The target is profilin from Sordariomycetes.

Target sequence: MSLVASGNVDKGAIISAAGDSAWATTSGFTISAPEMKNIADIVNGTQAAIDKAHAEGIHVAGERFVVARIDEGNIYGRQGRSGVVISKSKQAILVGHHNETQQPGNTTKTVEGLKDYLVGQGY

Starting minibinder sequence: SRAEELRQYLPWFLRLWGAHIRMMREALESGTADVPRYLRIGRIFSPVAGSLARDYRREAAKQ

Predicted structure:
Amino acid sequence: MSLVASGNVDKGAIISAAGDSAWATTSGFTISAPEMKNIADIVNGTQAAIDKAHAEGIHVAGERFVVARIDEGNIYGRQGRSGVVISKSKQAILVGHHNETQQPGNTTKTVEGLKDYLVGQGY
Amino acid sequence: SRAEELRQYLPWFLRLWGAHIRMMREALESGTADVPRYLRIGRIFSPVAGSLARDYRREAAKQ
């Protein structure tokens, strides 16, 4: 069976909400410890991290993304026509990347949809 | 709809779970595994997978 969701997210990860451990990363999408901590600080509301992210962007798996928006618990980043959607549940942070052939709105729906499912399950 | 939501993110969840299993296998093969930690994390994936599978079967039965 073809994995149809490959049309919405081409690479991704799930990390602990504290940003201290990678639970899963797809091949070629290794998020470093400093990157995980920064992501966690932003989604957990650390103002200095949020301000820096707006001013300088964020790094995810060695690539820099310009921040388009930060909501409570979410980061939306762009790198040209590719981007990342990051969304925090209670115990986890989901990171989904899309390439230029994928629509950011569909990526967002996929990542946030799974986050909402985890929240509904208590995670 | 619920069925559409499940079809949208279930494959991506399975990719993430597969990635977790691959990472654990590679760590074991290299002799550097913190096996208890990987098993604890896996216990989160397994119940979620079971719940998603039940929800998917329930929604498919409505077709």
């Amino acid at each position: 069976m073809s994995l149809v969701a490959s049309g919405n997210v081409d690479k991704g990860a799930i990390i602990s909400a504290a940003g201290d451990s990678a639970w899963a990363t797809t091949s070629g999408f290794t998020i470093s410890a400093p990157e995980m901590k920064n992501i966690a600080d932003i989604v957990n509301g650390t103002q200095a991290a949020i301000d820096k992210a707006h001013a300088e962007g964020i790094h995810v798996a060695g690539e820099r993304f310009v921040v388009a928006r930060i909501d409570e618990g979410n980061i939306y980043g762009r790198q040209g026509r590719s981007g990342v959607v990051i969304s925090k549940s209670k115990q986890a942070i989901l990171v989904g990347h899309h390439n230029e052939t994928q629509q950011p709105g569909n990526t967002t729906k996929t990542v946030e949809g799974l986050k909402d499912y985890l929240v509904g399950q208590g995670y | 709809s619920r069925a559409e939501e499940l079809r949208q993110y279930l494959p991506w969840f399975l990719r993430l779970w597969g990635a977790h299993i691959r990472m654990m296998r590679e760590a074991l093969e290299s002799g550097t595994a913190d096996v208890p930690r990987y098993l604890r994390i896996g216990r989160i994936f397994s119940p979620v997978a079971g719940s998603l599978a039940r929800d998917y079967r329930r929604e498919a039965a409505k077709q």

All structures and changes in binding described here are computed, and none has been confirmed by experiment.

## Design 1: Y9A

Each design is compared with the parent sequence, the best so far, which is initially the starting binder. Tyr9, in the binder's first helix, lies against target Gly113, Leu114 and Tyr117. What does Y9A do?

Prediction: The design binds much more tightly and becomes the parent sequence. Ala9 only grazes target Thr110, while binder Arg2 gains a hydrogen bond to target Tyr117. The large ring may have crowded the target helix.

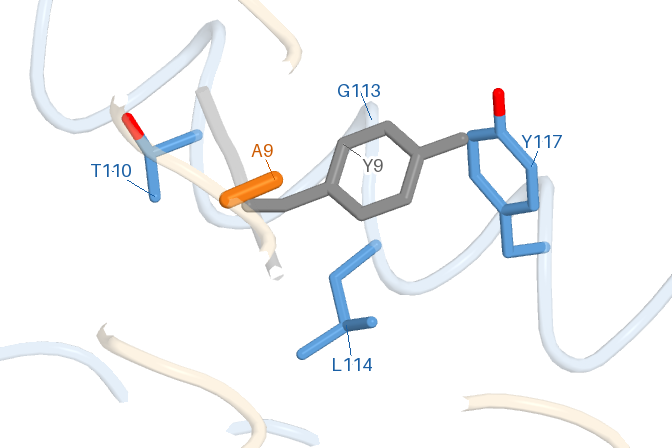
Y9A beside target Thr110, Gly113, Leu114 and Tyr117, with the old side chain gray, the new one orange and target residues blue. These views use one predicted model apiece and draw its polar contacts as dashes; the description keeps to bonds found in a majority of the models.

## Design 2: F13A

One turn along, binder Phe13 rests on target Leu114. What follows from F13A?

Prediction: Binding is much weaker, so the parent sequence stays. Ala13 still touches Leu114, but binder Trp12 shifts from target Val111 toward Lys11, Gly12 and Thr26. The ring may help position its neighbors in this particular sequence.

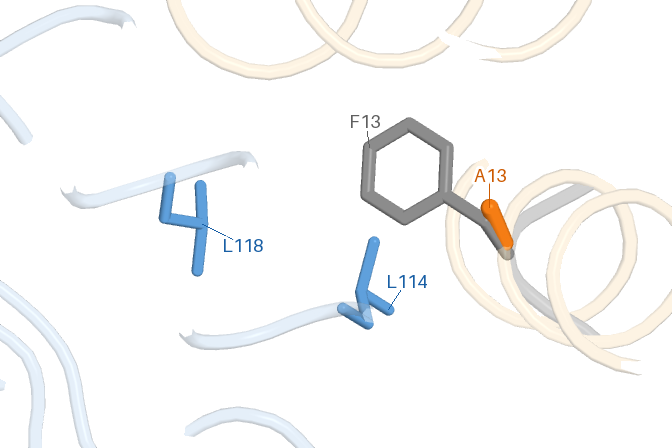
F13A with target Leu114 and Leu118.

## Design 3: R37L

Arg37, in the binder's second helix, hydrogen-bonds to target Ser21. How does R37L fare?

Prediction: It is a poorer binder in silico and is dropped. Leu37 merely brushes Ser21, and binder Arg2 loses its bond to target Tyr117. With contacts shifting so far from the swap, the lost serine bond need not be the cause.

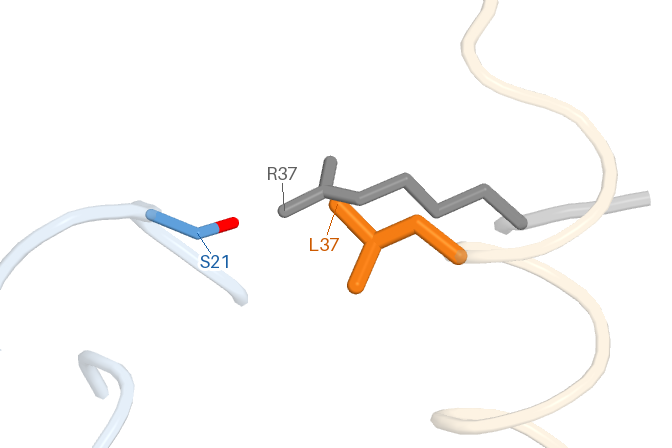
R37L next to target Ser21.

## Design 4: R15F

Binder Arg15 hydrogen-bonds to the backbone of target Val9 and Asp10. What happens with R15F?

Prediction: The design underperforms badly in silico and is set aside. Phe15 settles against target Thr26, but its ring cannot donate hydrogen bonds. The backbone there probably needs a polar partner.

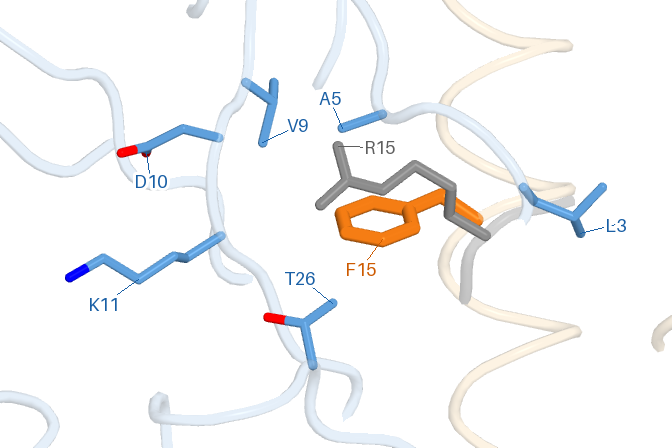
R15F among target Val9, Asp10, Lys11 and Thr26.

## Design 5: H20F

His20, in the binder's first helix, forms a hydrogen bond with the backbone of target Trp23. What is the effect of H20F?

Prediction: Binding is weaker, and the parent sequence is kept. Phe20 makes only glancing contact with target Trp23 and Ala24. It preserves a ring but lacks histidine's nitrogens, which probably matter at this strand.

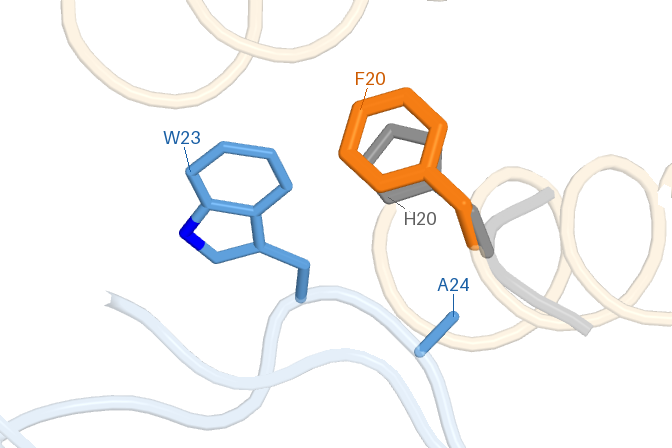
H20F beside target Trp23 and Ala24.

## Design 6: L52N

Leu52, in the binder's second helix, leans on target Tyr117. How does L52N compare?

Prediction: It binds far more weakly and is discarded. The modelled complex is too uncertain for its contacts to be read. A polar amide is plausibly a poor substitute for leucine's hydrophobic fit against the ring.

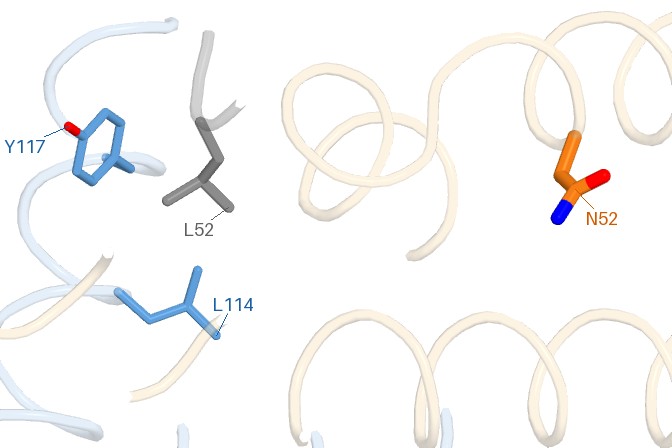
L52N near target Leu114 and Tyr117, with the variant laid onto the parent's pose.

## Design 7: M24F

Met24, in the binder's first helix, makes no consistent contact with profilin. What comes of M24F?

Prediction: The design is a better binder in silico and becomes the parent sequence. Phe24 also stays clear of the target, so the contacts do not explain the gain. An effect on the binder's own packing is one possibility.

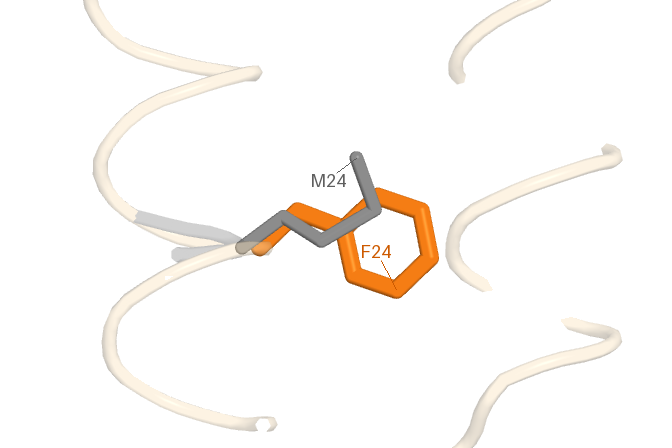
M24F, with no target residue close enough to be drawn.

## Design 8: H20M

Binder His20 still bonds to the backbone of target Trp23. What does the flexible side chain of H20M do?

Prediction: Binding is much weaker, and the swap is not kept. Met20 lies against target Ala24, and binder Phe45 gains contact with target Trp23 and Leu118. Both replacements for His20 give up the backbone bond, suggesting that nonpolar contact cannot make up for it.

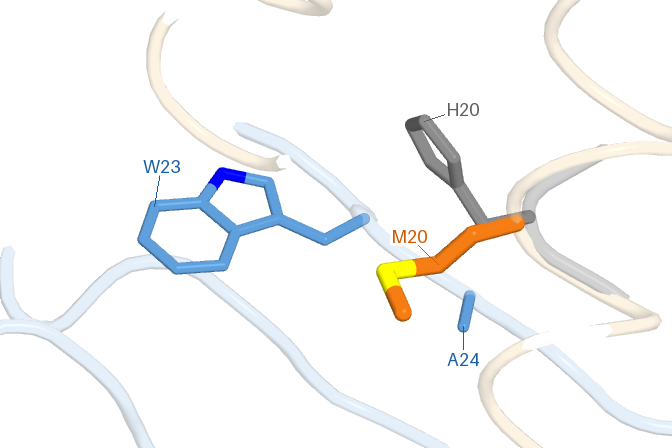
H20M with target Trp23 and Ala24.

## Design 9: P47R

Pro47, in the binder's second helix, sits just within reach of target Gln121 and Tyr123. How does P47R change things?

Prediction: The design binds more tightly and takes over as the parent sequence. Arg47 lies along Tyr123 and hydrogen-bonds to it. Its length and polar tip probably suit this terminal tyrosine, and removing proline may also steady the helix.

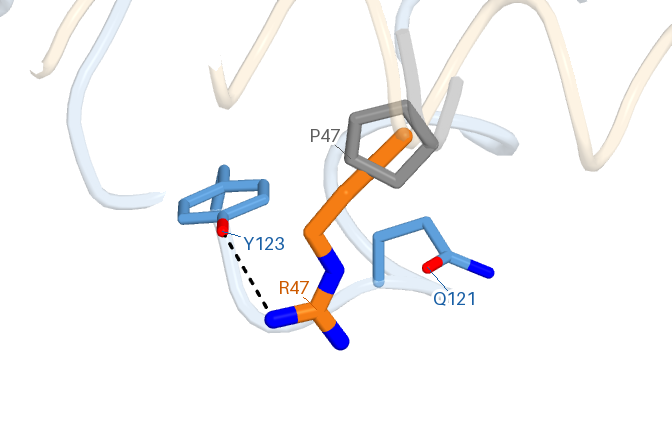
P47R beside target Gln121 and Tyr123.

## Design 10: P11A, F13A, M23K

In the binder's first helix, Pro11 now has no lasting target contact, Phe13 touches target Leu114, and Met23 covers target Ala22, Trp23 and Ala24. What do P11A, F13A and M23K do together?

Prediction: The design outperforms the parent sequence in silico, and all three swaps carry forward. Ala11 stays off the target, Ala13 keeps the Leu114 contact, and Lys23 skims Ala22 and Trp23. Binder Glu5 gains a salt bridge to target Lys109. Alanine favors a helix more than proline does, but no single swap can be credited. F13A, costly alone in an earlier parent, is tolerated here.

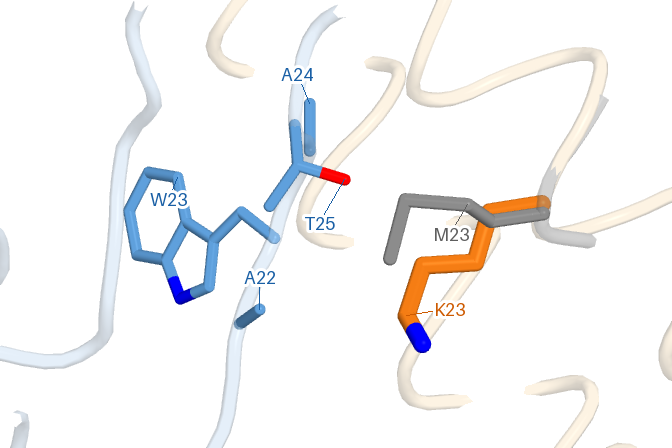
M23K near target Ala22, Trp23, Ala24 and Thr25.

## Design 11: R37N

Binder Arg37 retains its hydrogen bond to target Ser21. What results from the shorter, uncharged side chain of R37N?

Prediction: Binding is about the same, and the parent sequence stands. Asn37 makes no regular contact with the target, so the Ser21 bond appears dispensable.

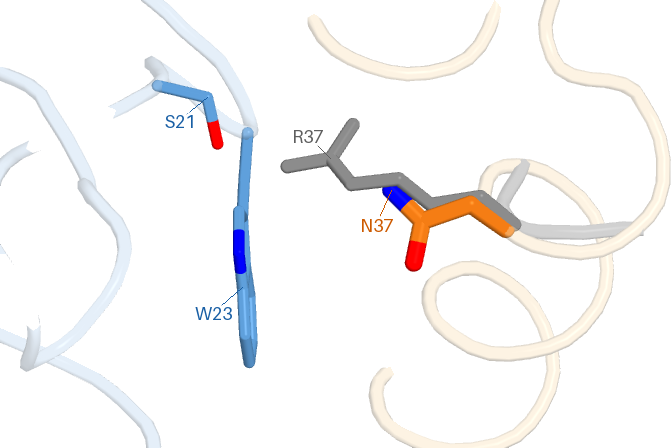
R37N near target Ser21 and Trp23.

## Design 12: A13V

Binder Ala13 sits against target Leu114. What does A13V bring?

Prediction: The design performs comparably in silico and is not adopted. Val13 touches the same leucine, and binder Gln8 picks up target Thr110. A little more bulk here seems neither to help nor to hinder.

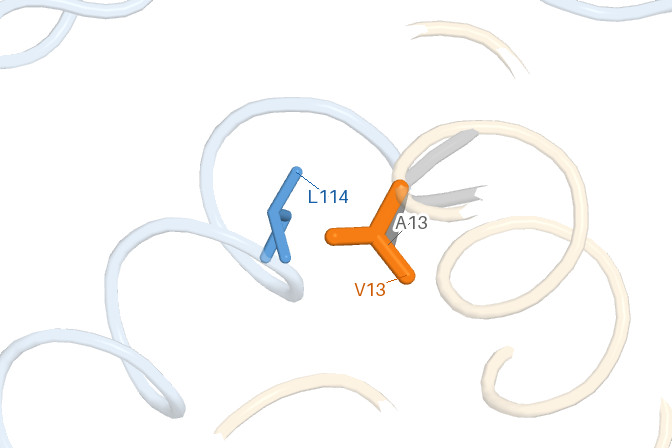
A13V against target Leu114.

## Design 13: W12L, K23M, V48I

Binder Trp12 nestles among target Val9, Gly12, Thr26, Thr110 and Leu114. Binder Lys23 skims target Ala22 and Trp23, while binder Val48 meets target Tyr117, Leu118 and Gln121. How do W12L, K23M and V48I fare together?

Prediction: Binding changes little, so the parent sequence remains. Leu12 touches target Val9, Thr110, Val111 and Leu114, Met23 again covers Ala22 through Ala24, and Ile48 keeps valine's partners. The salt bridge from binder Glu5 to target Lys109 disappears. Positions 12 and 48 may accept other hydrophobic residues, though gains and losses could be cancelling.

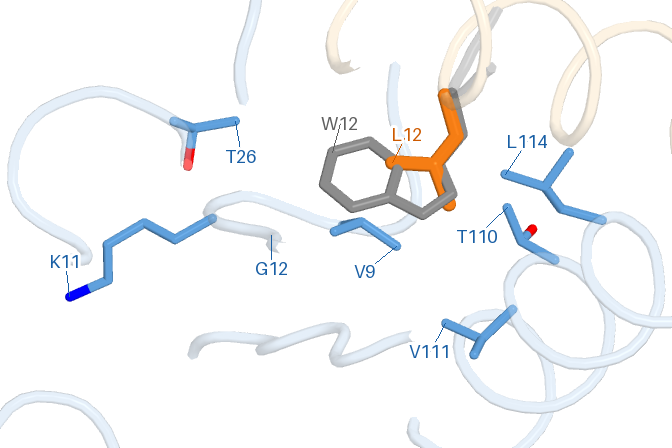
W12L among target Val9, Gly12, Thr26, Thr110, Val111 and Leu114.

## Design 14: R40N, I41M, I44L

Along the binder's second helix, Arg40 grazes target Gln91, Ile41 rests on target Trp23, and Ile44 spans target Trp23 and Tyr123. What is the outcome of R40N, I41M and I44L?

Prediction: This is a much poorer binder in silico, and none of the swaps is kept. Asn40 brushes Tyr123 and Met41 stays on Trp23, but Leu44 leaves Trp23 for target Leu118 and Gln121 while still touching Tyr123. Binder Arg47 loses its hold on Tyr123. That rearrangement may be the cost, although no one swap can be blamed.

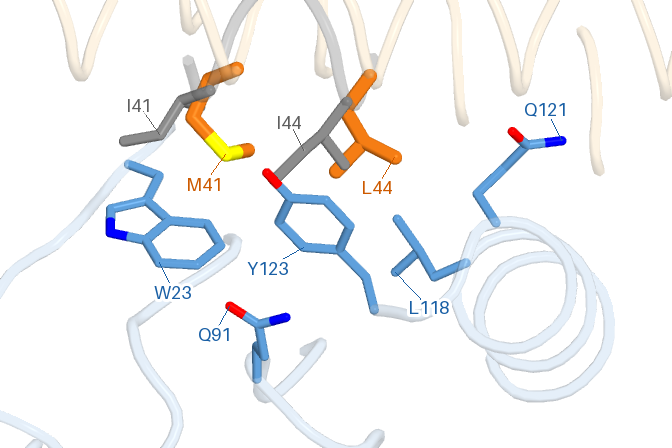
I44L and I41M with target Trp23, Gln91, Leu118, Gln121 and Tyr123.

## Design 15: I41Y

Binder Ile41 makes a hydrophobic contact with target Trp23. What happens when I41Y puts a ring there?

Prediction: The design binds much more weakly and is dropped. Tyr41 both touches Trp23 and hydrogen-bonds to it, so its own contacts do not account for the loss. The ring may be too bulky for the two proteins to sit comfortably together.

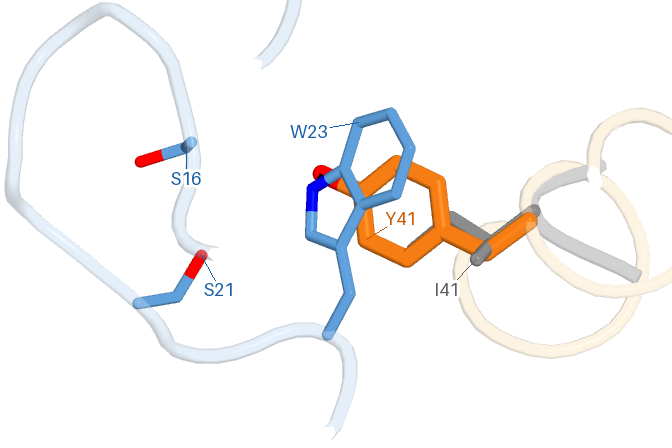
I41Y near target Ser16, Ser21 and Trp23.

## Design 16: I41V

With binder Ile41 still on target Trp23, what does the smaller side chain of I41V do?

Prediction: Binding is essentially unchanged, and the parent sequence is retained. Val41 keeps the Trp23 contact, although binder Phe45 slips off target Ile14. A compact, branched side chain seems to be enough.

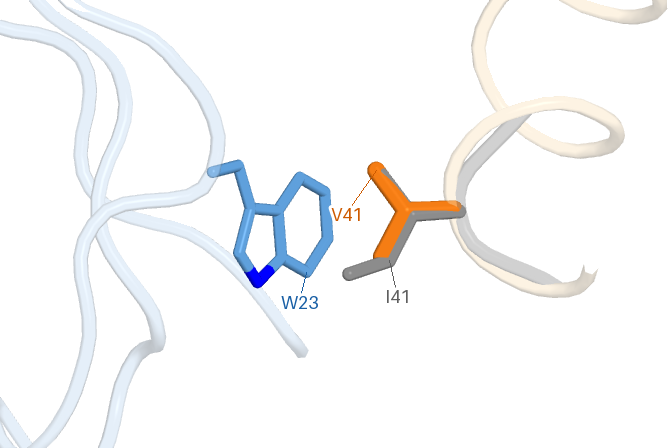
I41V against target Trp23.

## Design 17: R37Y, I44F, L52S

Binder Arg37 bonds to target Ser21, binder Ile44 touches target Trp23 and Tyr123, and binder Leu52 lies on target Tyr117. How does the combination of R37Y, I44F and L52S perform?

Prediction: It underperforms severely in silico and is discarded. No reliable arrangement of the complex emerges. L52S is a suspect, since a polar residue at 52 did similar damage alone, but either new ring could contribute.

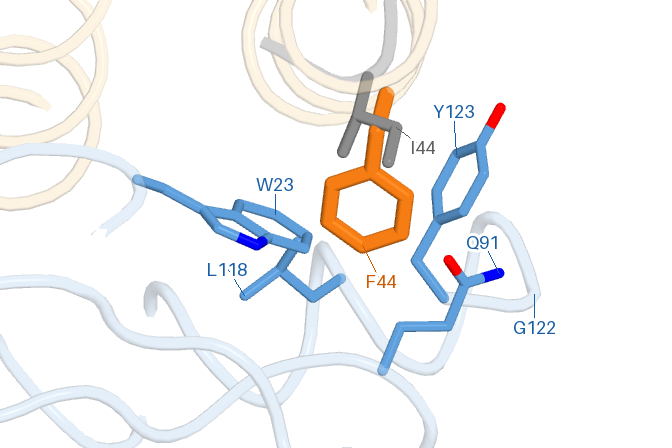
I44F near target Trp23, Gln91, Leu118 and Tyr123, with the variant laid onto the parent's pose.

## Design 18: L52Y

Binder Leu52 remains against target Tyr117. What does the aromatic swap L52Y do?

Prediction: Binding is far weaker, so the parent sequence stays. Tyr52 touches target Leu114 and Tyr117 and hydrogen-bonds to the Leu114 backbone, but binder Leu6 loses its contact with Tyr117. Together with the asparagine result, this suggests that the site favors both leucine's size and its nonpolar character.

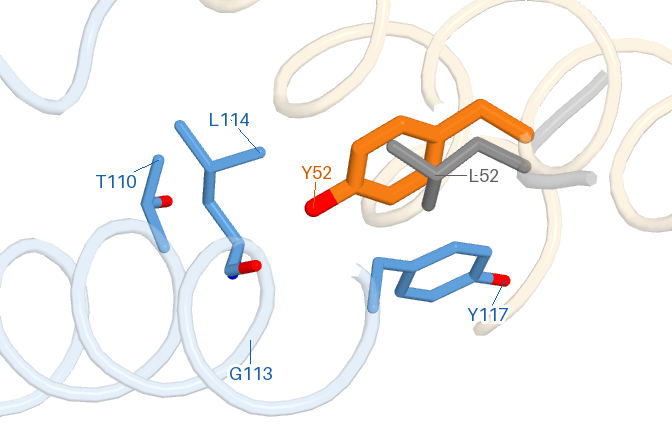
L52Y beside target Thr110, Gly113, Leu114 and Tyr117.

## Design 19: R37I

Binder Arg37 reaches target Ser21 through a hydrogen bond. What follows from R37I?

Prediction: The design binds about as well as the parent sequence and does not replace it. Ile37 has no persistent target contact. Like asparagine, it gives up the Ser21 bond at little cost. Leucine's poorer showing, in an earlier parent, remains unexplained.

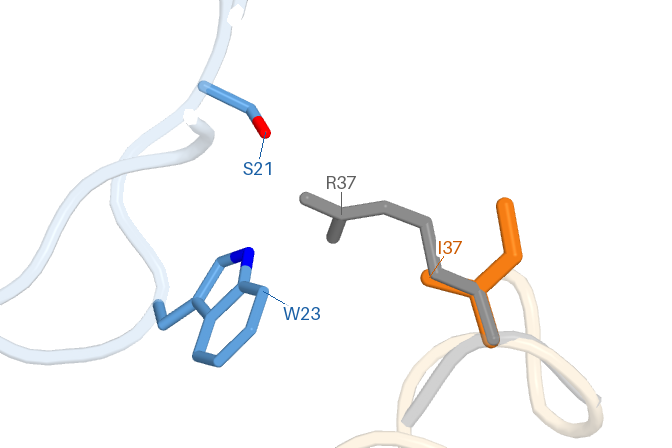
R37I near target Ser21 and Trp23.

## What the predictions favor

The best overall is Design 10, carrying Y9A, P11A, F13A, M23K, M24F and P47R. It has a confidently modelled interface and is predicted to bind much more tightly than the starting binder.

Final sequence: SRAEELRQALAWALRLWGAHIRKFREALESGTADVPRYLRIGRIFSRVAGSLARDYRREAAKQ

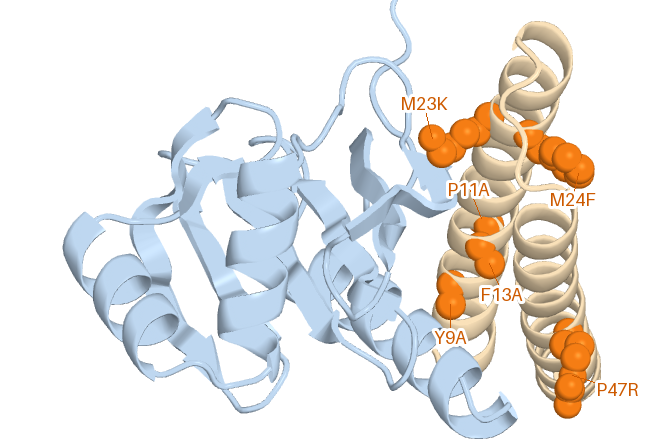
The final complex, with the target pale blue, the binder pale orange and side chains that differ from the start as orange spheres.

The predictions favor a hydrophobic face of well-matched size. Against the target helix bearing Leu114 and Tyr117, that means alanine rather than tyrosine at binder position 9 and leucine at 52, with hydrophobic residues at 12 and 48. Position 13 accepts alanine or valine in the final setting. Target Trp23 suits isoleucine or valine at binder position 41, alongside Ile44, which was changed only in combinations.

Among polar contacts, they favor binder Arg15 at the backbone of target Val9 and Asp10, binder His20 at the backbone of target Trp23, and binder Arg47 at target Tyr123. The bond from binder Arg37 appears optional, while binder Phe24 helps without steadily touching the target.

The swaps to avoid are nonpolar replacements at binder positions 15 and 20, a small polar residue at 52, and tyrosine at 9, 41 or 52. At 41 and 52, tyrosine weakens predicted binding even though it adds a hydrogen bond.